# A nanobody against a cyclophilin-like protein, edit by edit

The surface this nanobody covers is made mostly of loops, bordered by strands and a little helix, and it mixes charged, polar and aromatic side chains. It belongs to a cyclophilin-like domain-containing protein from Sphingomonas oleivorans.

Target, possibly a single domain: MTMNIIVDGTPVKAVLEDNPTSRDFVALLPMTVQFEDFAGREKISHLAPRRLSTEGRTTDYAANVWDITYYVPWGNIAIFYKGYEPSRDLIKMGRIVSGQQALMRSGSFSARIERAD

Starting nanobody: QVQLVESGGGSVQAGGSLRLSCAASGSTFSIYTMAWFRQAPGKGREGVAVISERAYYKDAVKGRFTISQDNAKNTLYLQMNSLKPEDTAMYYCAAVLDDDDVSGGGEDDYYKYWGQGTQVTVSS

Co-folded model of the target and the binder:
Amino acid sequence: MTMNIIVDGTPVKAVLEDNPTSRDFVALLPMTVQFEDFAGREKISHLAPRRLSTEGRTTDYAANVWDITYYVPWGNIAIFYKGYEPSRDLIKMGRIVSGQQALMRSGSFSARIERAD
Amino acid sequence: QVQLVESGGGSVQAGGSLRLSCAASGSTFSIYTMAWFRQAPGKGREGVAVISERAYYKDAVKGRFTISQDNAKNTLYLQMNSLKPEDTAMYYCAAVLDDDDVSGGGEDDYYKYWGQGTQVTVSS
């Protein structure tokens, strides 16, 4: 599965895992979301009131740079631009494969997310 | 099976502060993800703050509310400062074990254990 995150007309290309969480997310597309910086290491977007499936998640995943993840307790997607320690609360959804510099904006910004496959 | 009881609600004027407490019994807090939700009359129940490895807040309360927990006392807190009339709601303590499976759904569907709620009323 592939998708585009479009920031001011610039596509950021991503490849998604085939898991229950990612399938639930793809079912919401296309959508417009707001990203904001969190902790100087990730861009997050809260999906409320929607929650994604956590079926089959593991507790030993550590996010790599440019991983796309779901943080279960708050119900947000998080795109890491710095690494993170192993966490029981993160589910890998996929990763950015190109165009990631478009996400490195200060402040909050809007993006359109749509399927590309 | 954890049981949750909220306290500390009440009536205050805008600009005031309240500290909500949520006492847990029947299990220890350290194995649960804990959250505060609120519900205004005629509205859906919404997440206010969650604490697990980190604390997250809804935008409307950032900088004014602080979630914390004292594992020795098995108690979750919500410090609410600079209260506004729009903070008027029934406030609920909620918990979930991280090994529980959930299907997708609404914001509050992830949390399995709930208190009865404590009313917060903020008058202008």

All structures and changes in binding described here are computed predictions rather than measurements. Numbering is sequential along each chain, not an antibody scheme. Each step edits the incumbent, the best binder so far.

## Step 1: Y32->R + Y56->H + K58->E

Problem. The starting binder has no reliable pose, so its contacts are unknown. What follows from editing Y32 in CDR1 and Y56 and K58 in CDR2?

Solution. The design ranks far better and becomes the incumbent. R32 forms a salt bridge with target D89 and hydrogen-bonds to target R88's backbone, despite nearby positive charges. H56 packs against target F38, Y71 and W74, which E58 only grazes. Charge pairing and aromatic packing may both help, but no edit is isolated.

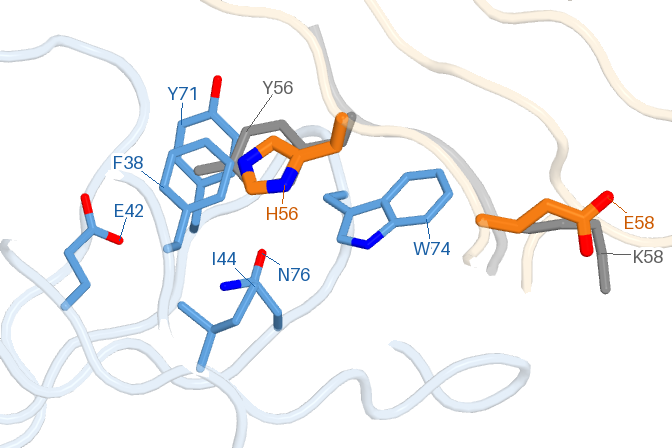
Y56->H + K58->E near target F38, Y71 and W74, with old side chains gray, new ones orange and target residues blue. Throughout, dashed lines are the polar contacts of just the one model drawn; the description keeps to bonds found in a majority of the models.

## Step 2: Y110->S

Problem. Y110 in CDR3 rests against target R51 and V72. How does serine compare?

Solution. It scores far below the incumbent, with no dependable pose. Serine probably cannot replace the ring's broad packing surface.

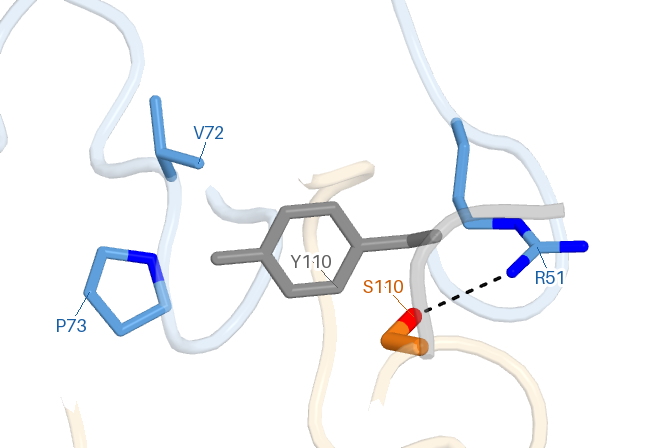
Y110->S beside target R51, V72 and P73.

## Step 3: T33->L + E53->G + Y111->S

Problem. In the binder, T33 (CDR1) packs against target P73, E53 (CDR2) hydrogen-bonds to target S87, and Y111 (CDR3) bonds to P73's backbone. What happens when all three change?

Solution. Predicted affinity falls sharply, and the pose becomes uncertain. Lost hydrogen bonds or crowding by leucine could be responsible.

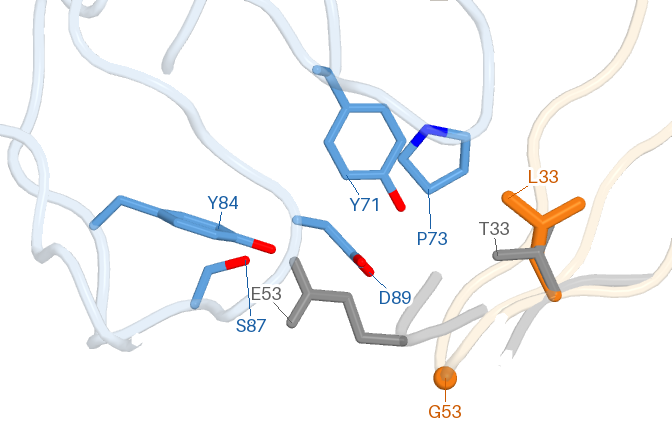
E53->G + T33->L laid onto the earlier pose, near target Y71, P73, S87 and D89.

## Step 4: Y111->K

Problem. Y111 hydrogen-bonds to the backbone of target P73. Can lysine do that job?

Solution. The variant ranks far worse and cannot be placed with confidence. Lysine can donate hydrogen bonds, but it is flexible and charged, so the rigid ring probably matters for positioning.

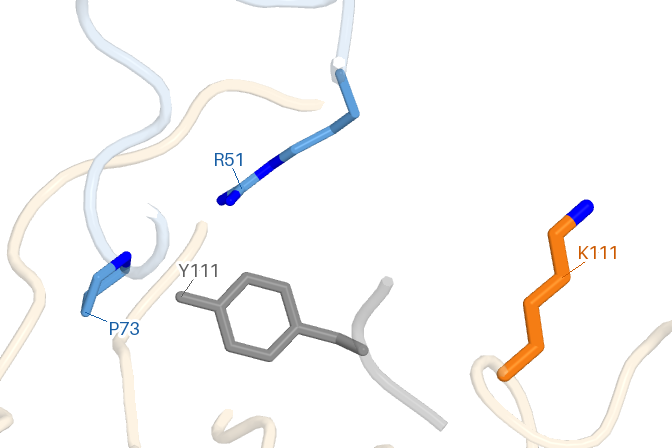
Y111->K laid onto the earlier pose, with target R51 and P73.

## Step 5: S52->D

Problem. Binder S52 in CDR2 packs against target P73 and hydrogen-bonds to target D89. What does aspartate do here?

Solution. Predicted affinity falls steeply. Both contacts vanish, and D52 sits near the negative D89, so repulsion likely replaces a hydrogen bond. Binder D101 also loses its salt bridge to target R57.

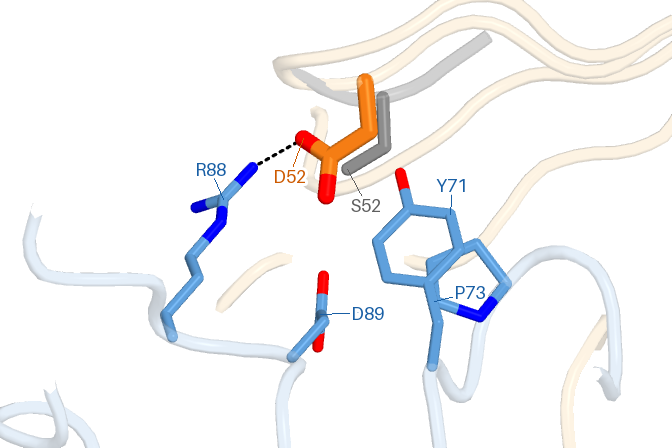
S52->D among target Y71, P73, R88 and D89.

## Step 6: D59->N

Problem. Binder D59 in CDR2 lies near target E36, another acid. What does neutralizing it change?

Solution. The ranking is about level, and the incumbent stays. N59 only brushes E36, suggesting that the original repulsion costs little.

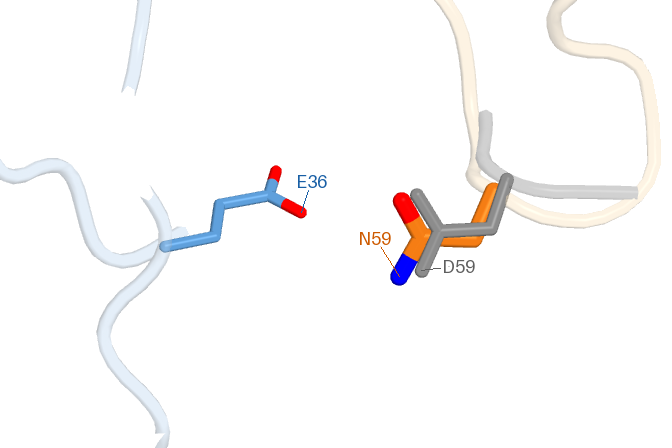
D59->N next to target E36.

## Step 7: E53->D

Problem. Binder E53 hydrogen-bonds to target S87 and presses against the like-charged target D89. How does a shorter acid fare?

Solution. It scores above the incumbent and replaces it. D53 remains near D89 but hydrogen-bonds to target Y71, Y84 and S87. The shorter reach seems to suit this cluster of hydroxyls, outweighing a few bonds lost elsewhere.

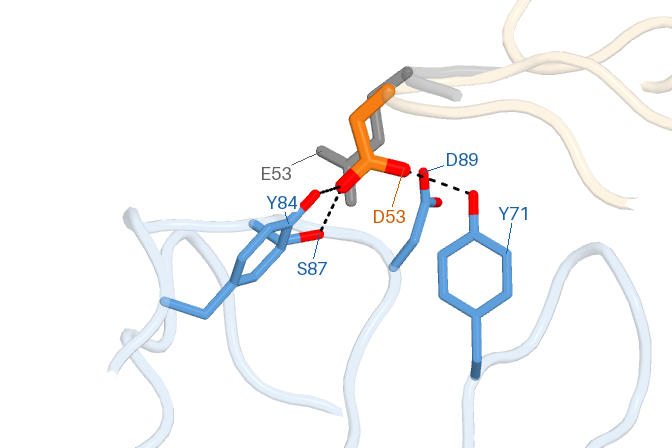
E53->D with target Y71, Y84, S87 and D89.

## Step 8: G106->F

Problem. G106 in CDR3 makes only glancing contact with target P49 and R51. What does adding a ring do?

Solution. The design ranks far worse, with no trustworthy pose. There may be no room, or the loop may need glycine's backbone flexibility.

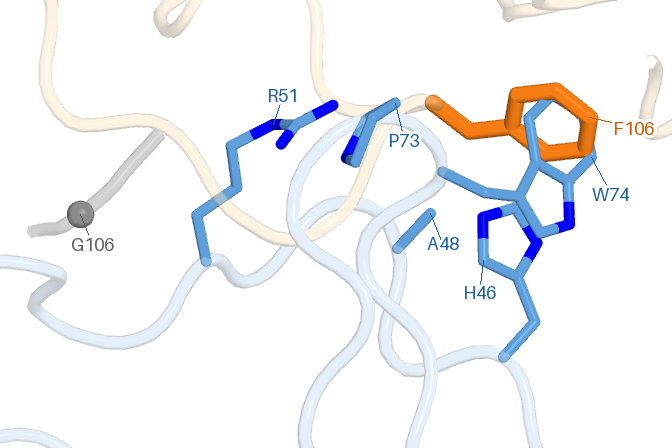
G106->F laid onto the earlier pose, near target A48, R51, P73 and W74.

## Step 9: E107->D

Problem. E107 in CDR3 just grazes target P49. Does shortening it matter?

Solution. Predicted affinity rises, making this the incumbent. D107 forms a salt bridge with target R51, while binder D101 and V102 gain hydrogen bonds along target S53 and T54. Aspartate apparently places the charge better and may settle the loop.

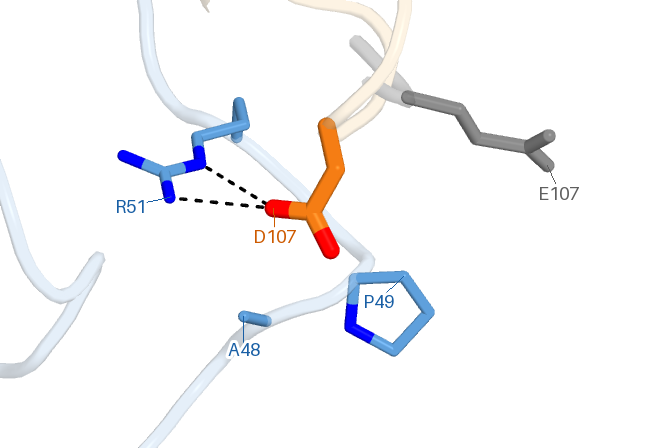
E107->D near target A48, P49 and R51, with the old binder laid onto the new pose.

## Step 10: R54->L + Y110->P + Y111->R

Problem. Binder R54 in CDR2 packs against target F38 and Y71 and pairs with target E42, close to R41. Y110 contacts target R51 and V72, and Y111 target P73. How do the replacements fare?

Solution. They score far below the incumbent and leave the pose unresolved. Each tyrosine has already proved sensitive alone, so this says little about L54.

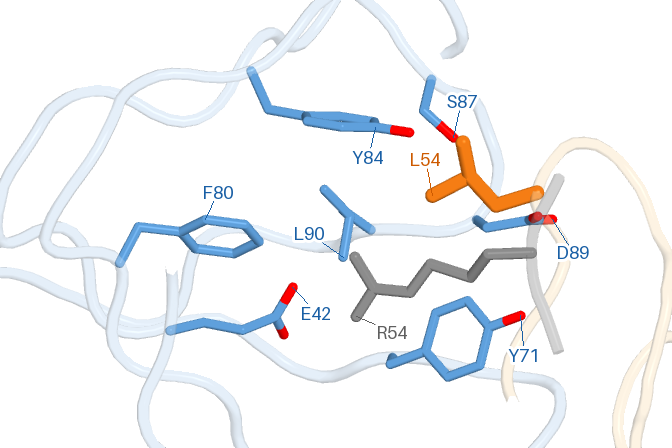
R54->L near target E42, Y71 and Y84.

## Step 11: S52->W + D59->Y + Y110->F

Problem. Binder S52 contacts target P73 and D89, D59 neighbors target E36, and Y110 leans on target R51 and V72. What comes of these aromatic substitutions?

Solution. Predicted affinity falls a long way, and no reliable pose emerges. Tryptophan plausibly overfills serine's place; the milder Y110->F cannot be judged separately.

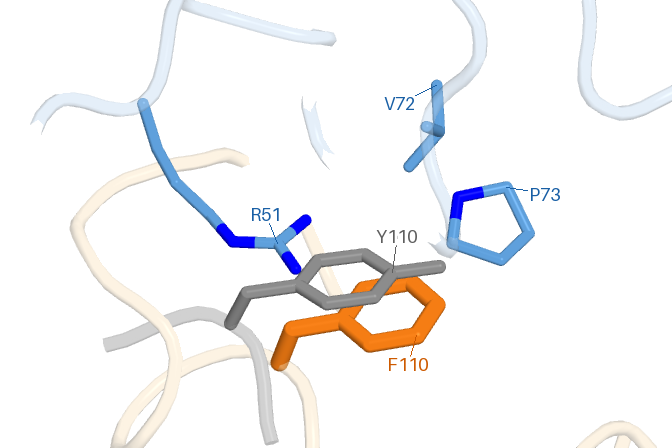
Y110->F beside target R51, V72 and P73.

## Step 12: R32->T + Y57->L + S103->Y + D107->A

Problem. Binder R32 and D107 form salt bridges with target D89 and R51, respectively. Y57 (CDR2) skims target W74, and S103 (CDR3) target D24, S53 and E55. What is the combined effect?

Solution. The variant ranks far worse and lacks a credible pose. Removing both salt bridges is a plausible cause, though the other edits may contribute.

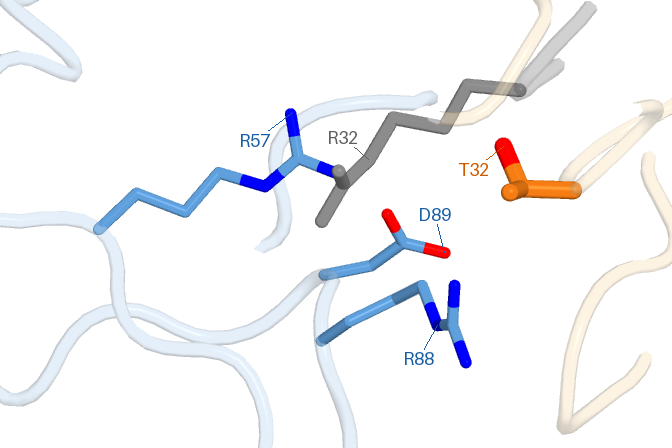
R32->T with target R57, R88 and D89.

## Step 13: H56->Y + E58->K + D98->Y + G105->S

Problem. Binder H56 packs against target F38, Y71 and W74, and E58 against W74. In CDR3, D98 pairs with target R88, and G105 bonds backbone to backbone with target R51. Where do these edits rank?

Solution. Far below the incumbent. Y56 keeps the same partners, while K58 only grazes W74. Y98 trades the salt bridge for packing, and S105 loses the backbone bond. Those polar losses may explain the fall, but none is isolated.

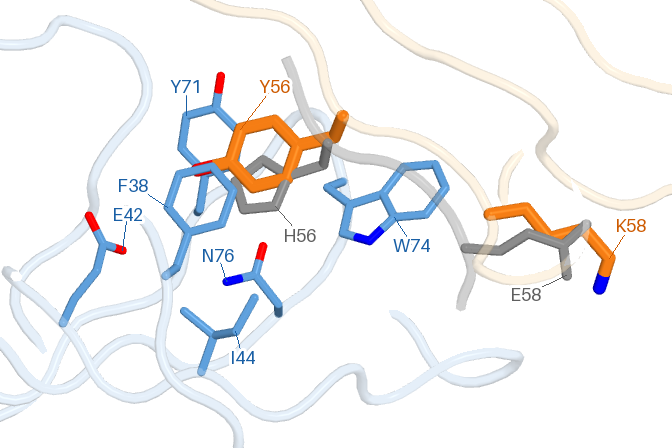
H56->Y + E58->K near target F38, Y71 and W74.

## Step 14: S103->D

Problem. Binder S103 lightly contacts target D24, S53 and E55. How does an acid fare there?

Solution. It scores far below the incumbent, even though D103 hydrogen-bonds to target S53 and the backbone of T54 and E55. It also brings negative charge against E55, while binder D101 loses its bonds to target T54 and R57. These costs seemingly outweigh the gains.

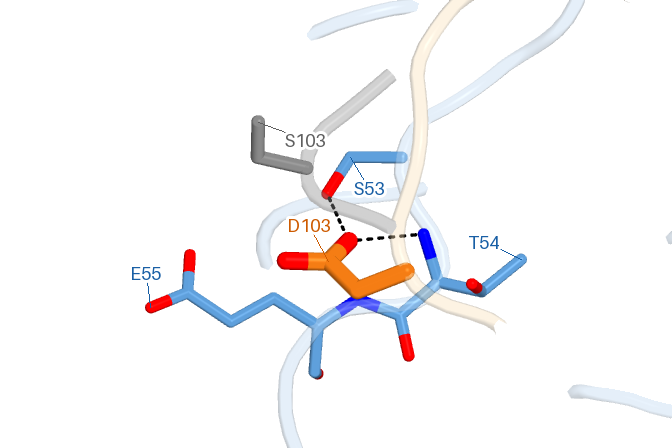
S103->D near target S53, T54 and E55, with the old binder laid onto the new pose.

## Step 15: R54->E + A55->T + D100->T + V102->Y

Problem. Binder R54 pairs with target E42 near R41, and A55 (CDR2) brushes target F38. In CDR3, D100 grazes target R57, and V102's backbone bonds to target S53 and T54. What results from these edits?

Solution. The design ranks better and becomes the incumbent. E54 pairs with target R41 instead, though near E42, and adds contacts with target Y71 and Y84. T55 still only brushes F38. T100 bonds to target G56's backbone, while Y102 packs against target R51 and adds a backbone bond to target E55. Binder D99 gains a salt bridge to target R57 as D98 loses its own. Any of the edits could contribute to the gain.

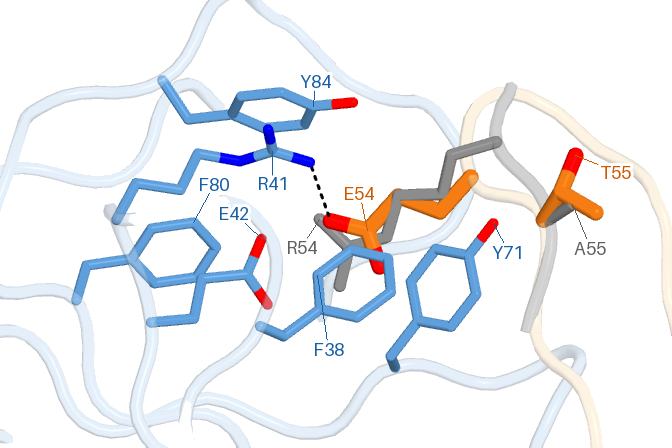
R54->E + A55->T among target F38, R41, E42, Y71 and Y84.

## Step 16: D53->W + H56->Y + Y110->T + Y111->F

Problem. Binder D53 bonds to target Y71, Y84 and S87, and H56 meets target F38, Y71 and W74. Y110 contacts target R51 and V72, and Y111 target P73. How does this combination compare?

Solution. Predicted affinity falls heavily, and the pose is no longer reliable. Likely causes include bulk at 53, the missing ring at 110 and the missing hydroxyl at 111.

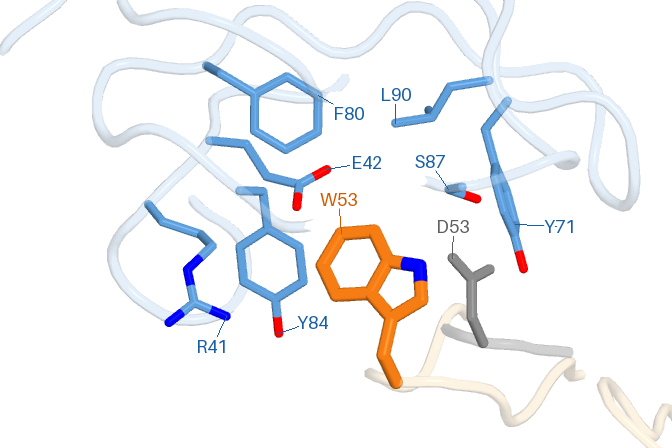
D53->W near target R41, Y71, Y84 and S87.

## What this target wants

The best design, from step 15, carries the edits of steps 1, 7, 9 and 15. It ranks far better than the start, and its modelled interface is confident.

Final nanobody: QVQLVESGGGSVQAGGSLRLSCAASGSTFSIRTMAWFRQAPGKGREGVAVISDETHYEDAVKGRFTISQDNAKNTLYLQMNSLKPEDTAMYYCAAVLDDTDYSGGGDDDYYKYWGQGTQVTVSS

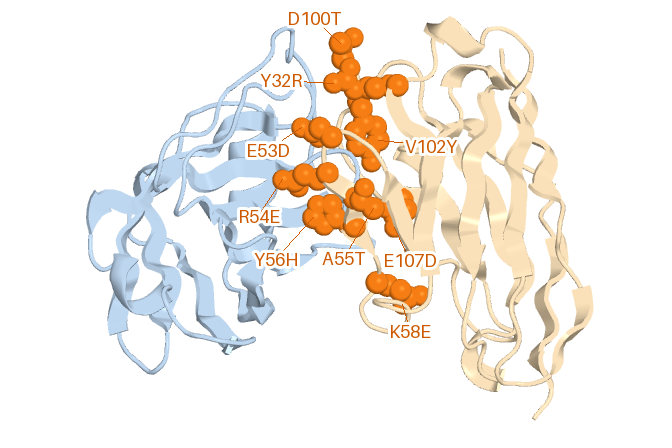
The final complex, target pale blue and binder pale orange, with side chains that differ from the start as orange spheres.

In CDR2, the predictions favor a small, neutral hydrogen-bond donor at 52 facing target D89, and aspartate at 53 among the target's hydroxyls. In CDR3, they favor aspartate at 107 for target R51, tyrosines at 110 and 111 around target R51, V72 and P73, and glycine at 106.

Support for R32, E54, H56 and Y102 comes only from combined edits. In the model, these binder residues supply a bond to target R88's backbone, a salt bridge to target R41, and rings against the target's aromatic patch and R51. Backbone bonds from binder positions 100, 102 and 105 run along the target's R51 to G56 loop.

The predictions disfavor acids at binder positions 52 and 103, bulk at 106, and giving up the ring at 110 or 111. Nearby like charges can be tolerated, as at 53 and 59, and new hydrogen bonds may not pay when neighboring contacts are lost.